# A nanobody against Bifidobacterium phosphoribosylglycinamide synthetase

An isoleucine on a loop, just past the end of a helix, is the landmark of this site on Bifidobacterium phosphoribosylglycinamide synthetase. The surface around it combines acidic helical residues with nonpolar patches rich in proline and aromatic rings. All structures and outcomes described here are model predictions, and none has been measured.

Target sequence: MNITADTANKASELRPDIDLNDPKLGLKIAAERLSIVRYVFLVQIEDGIASAAQRASLEYADAVLIGWPETDSPEVADLDDAQLKIVREHMELMEGYIGKYSQMEHDGDLDGMTDTLIRITERVAEVRRLYQPDFPLPTFAEIRRVVQDEWDEDMGKIDPREDNPTAGEIEEETESADDAAGEGDQA

Starting nanobody: DVQLVESGGGLVQPGGSLRLSCAASGFTFGLLAMGWFRQAPGKEREFIGAILILSGFTFYAVSVKGRFTISRDNSKNTLYLQMNSLRPEDTAVYYCAALPLDYETPLSFQYWGQGTLVTVSS

A model of the two together, with the target as the first chain:
């Protein structure tokens, strides 16, 4: 189902001493999987100018991984059997997406990898949400909006004439245009 | 030679405000994120919030969301934590932390300040 050569090899290497009855196994494996997939993605985009979509996919994975808890942390919930079944379902979906992602990497399909990284991250976020319901997990949409706004601002530095309605009468006194705007502190 | 130095802690009454600063120096490499943590006596260290350096995206623990705000002044390489509507349970040592742009290591905060004490007491 979600088997690739790389995935099967990793599972085989981890299985000899893995306690399959550990109720927190999904928490540990989800973080490890997303960390690997994130690193693979980062290497693929490192040699070029990242698009807004690529940046957003990467930052979403980063946000879901930041501060990932140890399995014995008091913040980590003890899940019942129904919740563990849900964890397992998310993990199965995650592994299926990782299989597709590995093939896309082999094929050089960076756009496919970008979309699939989002799907993998969503599954890992759902696992984390079950184990850590109080941790502040952003959605991809929230990340995408911030990244897109920053991207549009960079592109807008070419033509400031498009500033909103020059109605003049509304904002003539405030600020504002001289201090706030146009501030590339890029070096 | 990397340093993070927190300042601005002190004694404040419930409902008050306080602004913490974290001066970063000696970083010769990029950062992926900076964040704030706190630790009350006898308790585990608690994540407060973080800022992703590239986009400026911020996110916060539920316990402080709406009351605390993280911001960063890139020109001074300083991270801020604005704390409003403070409560006695906010009493803790507050730590600044940084996550390097190191693509090969786990995404855990690797650099930490010494902490600054905030006491909220009536």
């Amino acid at each position: 189902m979600n088997i690739t050569a790389d995935t099967a090899n990793k599972a085989s290497e981890l299985r000899p001493d893995i306690d399959l009855n550990d109720p927190k196994l999904g928490l540990k494996i989800a973080a490890e999987r997303l960390s690997i997939v994130r690193y693979v993605f980062l290497v693929q985009i490192e040699d070029g100018i990242a698009s807004a979509a690529q940046r957003a996919s990467l930052e979403y994975a980063d946000a879901v991984l930041i501060g990932w808890p140890e399995t014995d942390s008091p913040e980590v919930a003890d899940l019942d059997d129904a919740q563990l079944k849900i964890v397992r379902e998310h993990m199965e979906l995650m592994e299926g997406y990782i299989g597709k992602y590995s093939q896309m990497e082999h094929d050089g399909d960076l756009d496919g990898m970008t979309d699939t990284l989002i799907r993998i991250t969503e599954r890992v976020a759902e696992v984390r949400r079950l184990y850590q319901p109080d941790f502040p997990l952003p959605t991809f949409a929230e990340i995408r909006r911030v990244v897109q706004d920053e991207w549009d601002e960079d592109m807008g530095k070419i033509d400031p004439r498009e500033d909103n309605p020059t109605a003049g009468e509304i904002e003539e006194e405030t600020e504002s245009a001289d201090d706030a705007a146009g501030e590339g502190d890029q070096a | 030679d990397v340093q993070l130095v927190e300042s601005g802690g002190g004694l404040v009454q419930p409902g008050g405000s306080l602004r913490l600063s974290c001066a970063a120096s000696g970083f010769t490499f990029g950062l992926l994120a900076m964040g704030w943590f706190r630790q009350a006596p006898g308790k585990e260290r608690e994540f407060i919030g973080a800022i992703l350096i590239l986009s400026g995206f911020t996110f916060y623990a539920v316990s402080v969301k709406g009351r605390f705000t993280i911001s960063r002044d890139n020109s001074k390489n300083t991270l801020y934590l604005q704390m409003n509507s403070l409560r006695p349970e906010d009493t803790a040592v507050y730590y600044c932390a940084a996550l390097p742009l190191d693509y090969e290591t786990p995404l855990s905060f690797q650099y930490w300040g010494q902490g600054t004490l905030v006491t909220v007491s009536s």

Residues are numbered sequentially along each chain, not by an antibody scheme. That isoleucine is target I66, and at the start binder F59, L99 and F109 rest against it. In CDR2, binder S55 hydrogen-bonds to target E59, while binder F57 lies against target P138, E142, I143 and V146. In CDR3, binder Y103 meets target Y39 and L42. Each variant changes the binder and is compared with its parent, the best design so far.

## 1. L54G

L54G, in CDR2, is predicted to bind better. The leucine only grazes target R55, E59 and E150, and the glycine keeps a faint contact with E59 as the pose shifts. The leucine seems to contribute little, although the contacts do not explain why removing it helps. This variant becomes the parent.

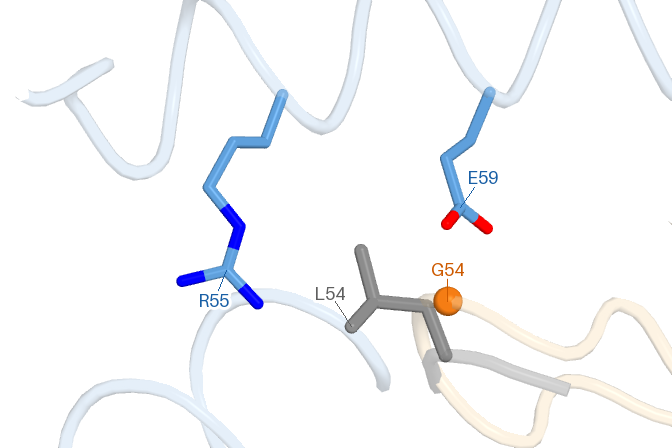
L54G near target R55 and E59, with the old side chain in gray, the new in orange and target residues in blue. Each close-up shows one of several predicted models, with close polar atoms joined by dashes; a bond that most other predictions lack is treated as absent in the text.

## 2. G54E

G54E ranks about the same as the parent. Where glycine brushes target E59, glutamate brushes target R55, E59 and A187, and a shift in pose brings binder F59 against target A63. With both charges nearby and neither firmly engaged, the acid may have little net effect. The parent keeps G54.

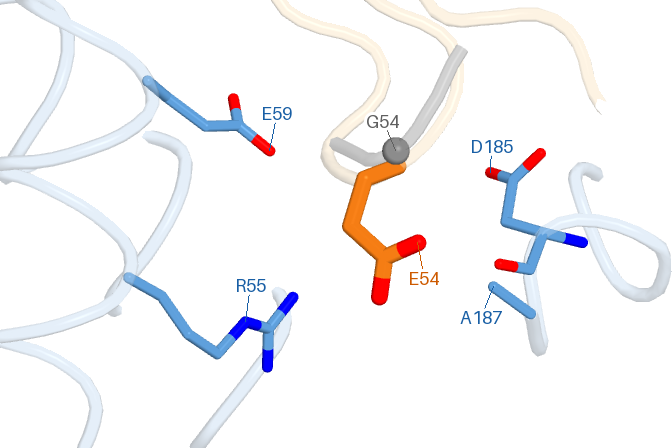
G54E with target R55, E59, D185 and A187.

## 3. A33E

The CDR1 change A33E is computed to be strongly unfavorable. Alanine sits just within reach of target I66, whereas glutamate presses against both I66 and the acidic D62. Crowding like charges together beside a nonpolar residue is the likely cost. The pose moves, and despite some new contacts, binder L32, Y103 and L107 lose their packing with target D62, Y39 and L65, respectively. A33 stays.

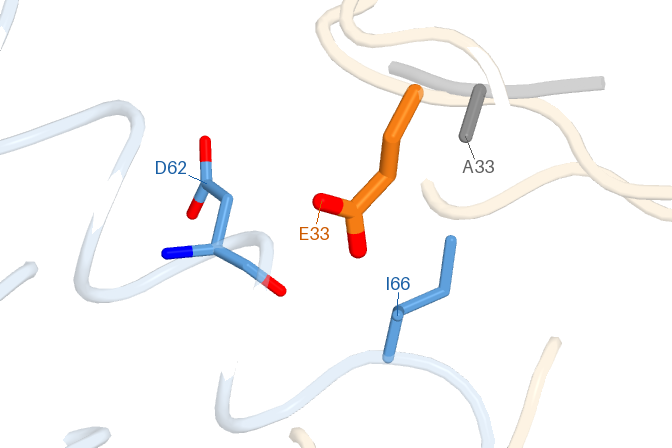
A33E beside target D62 and I66.

## 4. I53E

With I53E, the nanobody is a poorer predicted binder. Neither residue at this CDR2 position holds a steady contact with the target, so the interface offers no direct explanation. The isoleucine, which is retained, might help support the loop.

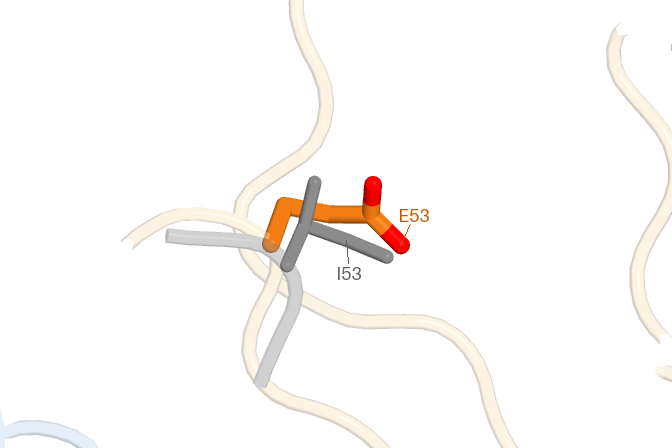
I53E, with no target residue close enough to draw.

## 5. G54I

G54I leaves the ranking essentially unchanged. Isoleucine skims target R55 and E59, little more than glycine does with E59 alone. Since a branched side chain matches glycine, bulk alone is unlikely to explain the earlier result with leucine. The parent stays as it is.

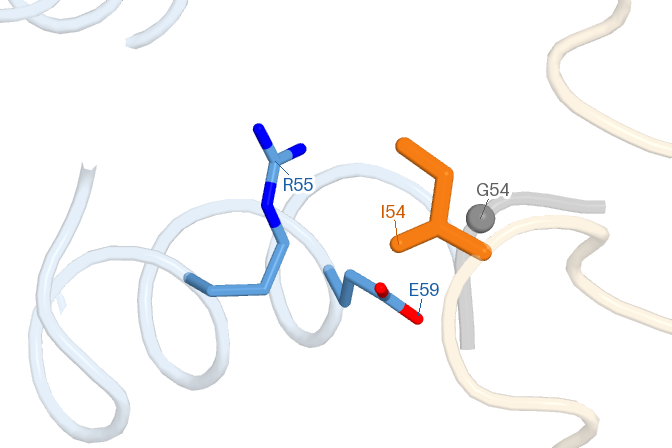
G54I near target R55 and E59.

## 6. G54R + P106G

Together, G54R + P106G rank better. In a shifted pose, binder R54 lies against target R55, a contact glycine lacks. Arginines can stack their flat ends despite sharing a charge, and nearby target E59 may soften the repulsion. In CDR3, neither proline nor glycine at binder position 106 steadily touches the target, though glycine could free the loop to adjust. This variant cannot divide the credit, and both changes are carried forward.

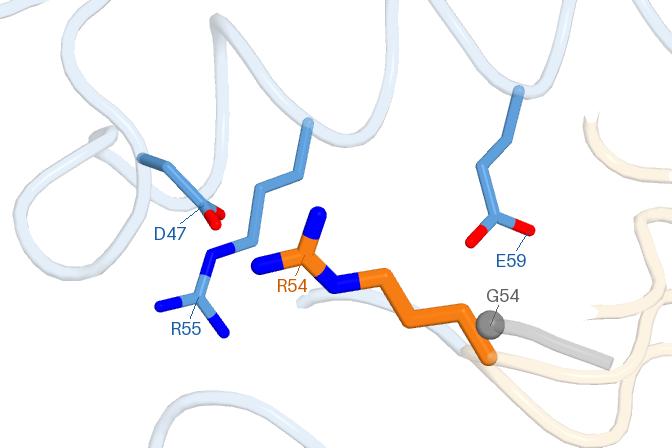
G54R with target D47, R55 and E59.

## 7. R54V + Y103M

R54V + Y103M is predicted to bind far worse. Valine gives up the contact with target R55 and only grazes E59. Methionine loses the tyrosine's packing against target Y39 and L42, barely reaching R38. Binder S55 also loses its backbone hydrogen bond to target E59 and its contact with V147. Either change could account for the decline, and neither is kept.

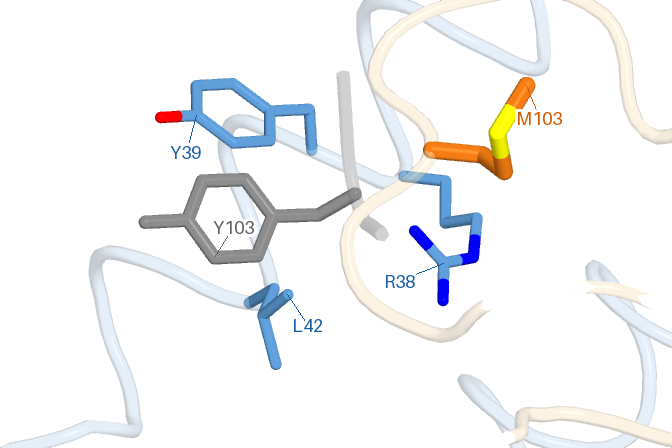
Y103M with target R38, Y39 and L42.

## 8. S55R + L107I

The pair S55R + L107I ranks far worse. The parent's serine hydrogen-bonds to target E59 through both backbone and side chain and touches V147. Arginine trades these interactions for packing against target R55 and E59 and a salt bridge to E150, bringing its charge close to that of target R55.

In CDR3, isoleucine keeps the leucine's contact with target L65 and adds W68, but loses a backbone hydrogen bond to G67. The pose shifts. The lost hydrogen bonds plausibly outweigh the gains, though the two changes are not separated. Both are dropped.

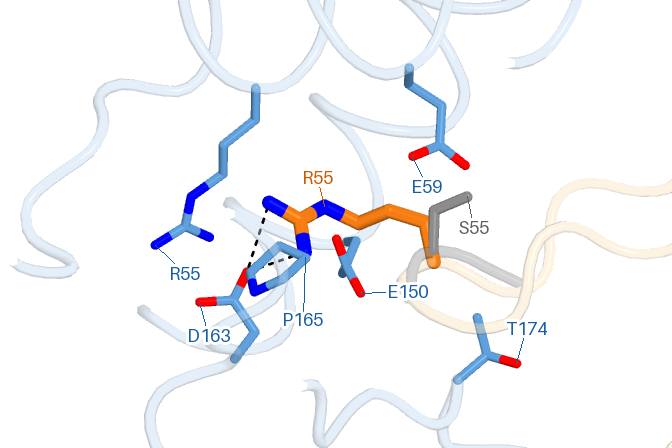
S55R with target R55, E59, E150, D163, P165 and T174, the old binder laid onto the new pose.

## 9. R54E + L107N

R54E + L107N is computed to be highly unfavorable. Glutamate replaces the arginine pairing with a salt bridge to target R55, but also sits near the acidic E59. Asparagine preserves the leucine's contact with target L65 and backbone bond to G67, although an amide is a less natural partner for a nonpolar side chain. As the pose moves, binder S55 leaves target V147.

Glutamate at position 54 is neutral relative to glycine in variant 2, so the cost may lie more in losing the arginine or the leucine. The parent retains both.

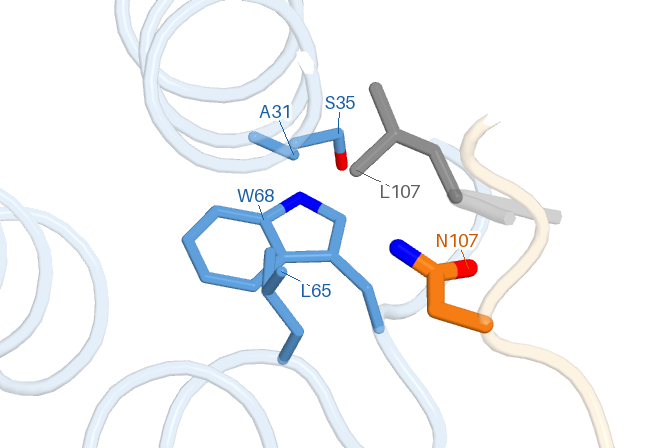
L107N with target A31, S35, L65 and W68.

## 10. S108T

S108T, in CDR3, is computed to be neutral. Neither serine nor threonine has a lasting target contact. Elsewhere, binder L99 gains packing with target I66 and binder L107 with target D62, without a discernible benefit. The change is not adopted.

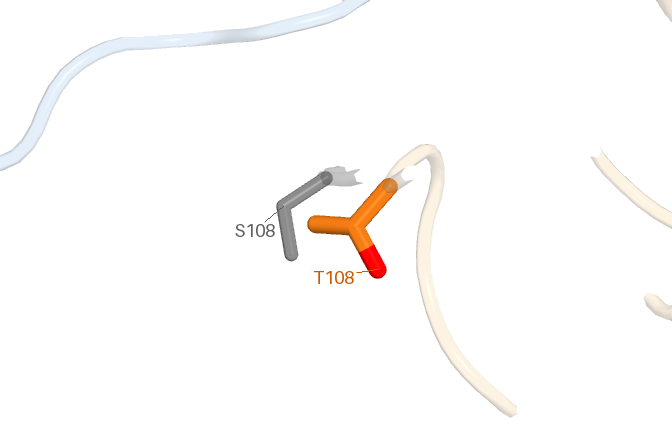
S108T, with no target residue near enough to show.

## 11. F57L + F59N

F57L + F59N makes a far poorer predicted binder. In the parent, binder F57 covers target P138, E142, I143 and V146, and binder F59 covers target I66, F135 and P136. The variant cannot be placed reliably on the target, so its contacts are unknown. The CDR2 rings probably anchor the nanobody on this mostly nonpolar patch, but their separate shares are unresolved here. Both phenylalanines stay.

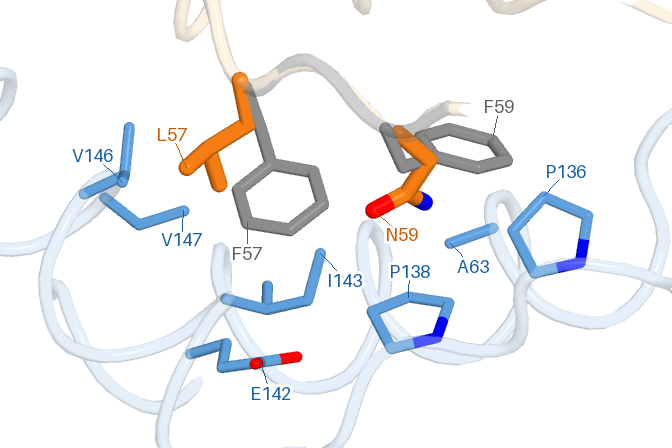
F57L + F59N laid onto the parent's pose, with target A63, P136, P138, E142, I143, V146 and V147.

## 12. F59V

On its own, F59V ranks far worse. Valine still reaches target I66 and F135 but loses P136. The pose shifts, making some new contacts while separating binder E44, F47 and L52 from target P74, P136 and E59, respectively. This isolates the importance of binder F59, which is kept. Being nonpolar appears insufficient here, and the ring's reach and flat face probably matter.

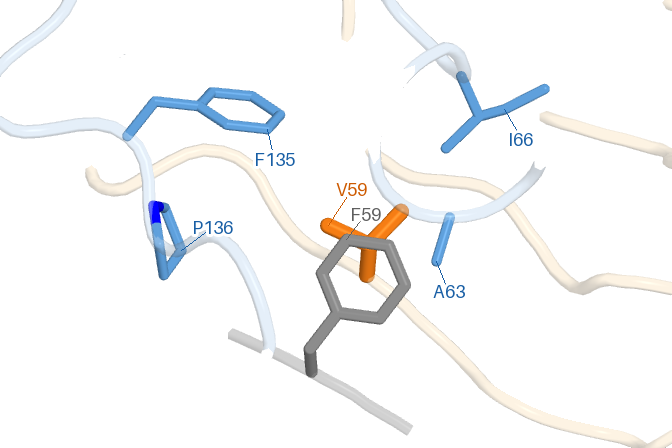
F59V with target A63, I66, F135 and P136.

## 13. R54N

R54N is predicted to bind worse. Asparagine forms its own hydrogen bond to target E59 but abandons R55, while binder S55 loses its backbone bond to target E59 and its contact with V147. The new bond may come at the neighbor's expense. Arginine stays, favored over asparagine with everything else equal.

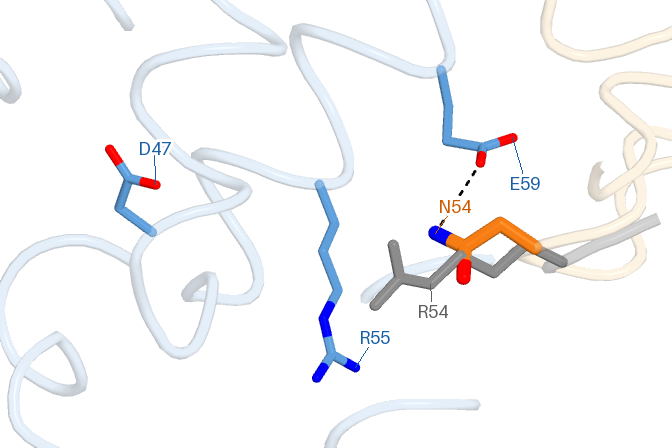
R54N with target D47, R55 and E59.

## 14. R54Q + Y103W

Combining R54Q + Y103W is computed to be unfavorable. Glutamine makes only glancing contact with target R55, E59 and E150, while tryptophan keeps the tyrosine's partners, target Y39 and L42, in a shifted pose. Losing the arginine's packing would fit the R54N result, but a cost from the larger ring cannot be excluded. Neither change is carried forward.

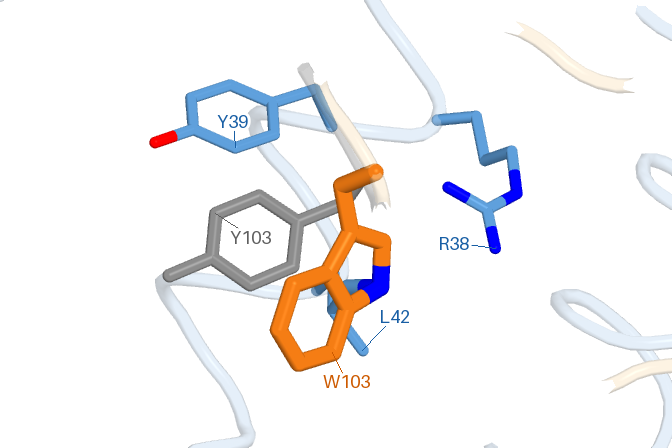
Y103W with target R38, Y39 and L42.

## 15. Q110N

Q110N, in CDR3, gives a better predicted binder. Glutamine has no steady target contact, but the shorter asparagine hydrogen-bonds to the backbone of target L65 and G67 and nestles against I66 and G67. Its amide seems well placed to satisfy exposed backbone groups where the helix turns into a loop.

The pose adjusts, and binder L32, A33 and F37 gain packing with target R38, I66 and G67, respectively. In exchange, binder F59 leaves target I66, and binder L107 gives up target L65 and its backbone bond to G67. This variant becomes the parent.

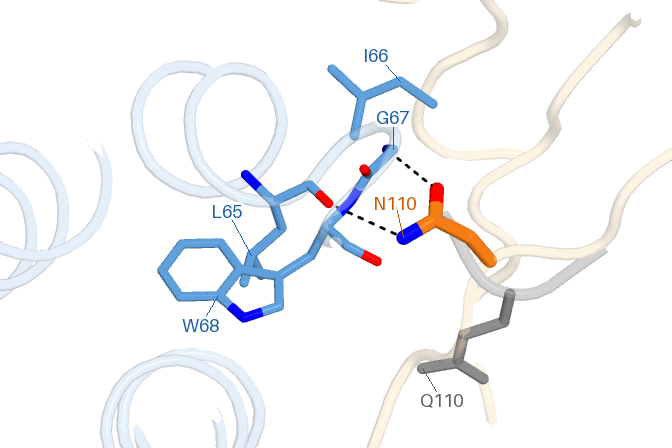
Q110N with target L65, I66, G67 and W68, the old binder laid onto the new pose.

## 16. S55Y

S55Y is predicted to bind much worse. Tyrosine hydrogen-bonds to target D47 and lies against R55, L58 and E59, but forfeits the serine's hydrogen bonds to E59 and contact with V147. The pose shifts, and binder L32, F37 and E44 part from target R38, G67 and E75, respectively. As in the variant containing S55R, a large residue seems unable to replace the serine's close polar fit. S55 is retained.

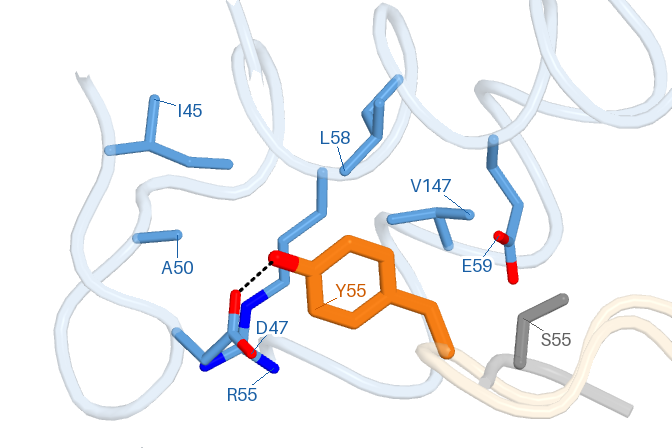
S55Y with target I45, D47, A50, R55, L58, E59 and V147.

## 17. S108T

On the parent carrying N110, S108T again ranks about level. Serine now brushes target S35, and threonine makes a backbone hydrogen bond to it, while binder L101 loses contact with target L42. The gain and loss may cancel, and serine stays.

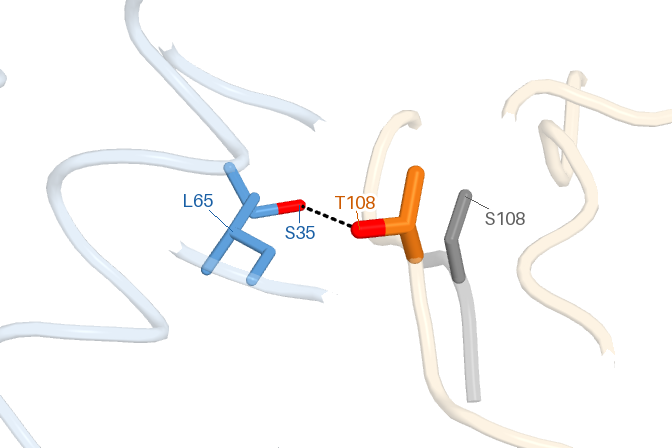
S108T with target S35 and L65.

## The final design and what the target favors

The best design is variant 15, which differs from the start by L54R + P106G + Q110N. It ranks far better than the starting nanobody, and its interface is predicted with confidence.

Final sequence: DVQLVESGGGLVQPGGSLRLSCAASGFTFGLLAMGWFRQAPGKEREFIGAILIRSGFTFYAVSVKGRFTISRDNSKNTLYLQMNSLRPEDTAVYYCAALPLDYETGLSFNYWGQGTLVTVSS

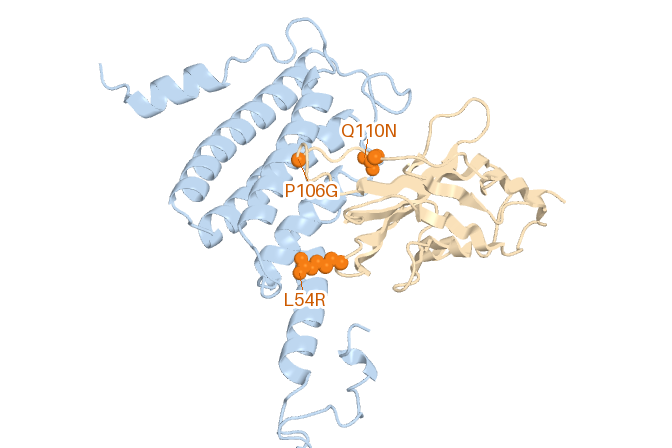
The final complex, with the target in pale blue, the binder in pale orange and side chains that differ from the start as orange spheres.

The predictions favor aromatic rings at binder positions 57 and 59, covering the target patch that includes F135, P136, P138, I143 and V146. The evidence is direct for binder F59, whereas F57 is changed only alongside it. Binder Y103 covers target Y39 and L42, and a ring appears suitable there too, though this also rests on paired changes.

At the polar contacts, the predictions favor short hydrogen-bonding side chains: binder S55 for target E59, and binder N110 for the backbone on either side of target I66. Binder position 54 is more permissive, with arginine, introduced together with G106, ranking best despite its closeness to target R55. Binder I53 is worth retaining although it has no steady contact, and L107 is the cautious choice, since both paired variants that replace it rank far worse.

The predictions disfavor glutamate at binder position 33 beside target D62, bulky residues at binder position 55, and smaller replacements for the CDR2 rings. An added salt bridge or hydrogen bond is no assurance of better predicted binding, especially when it displaces the bonds between binder S55 and target E59.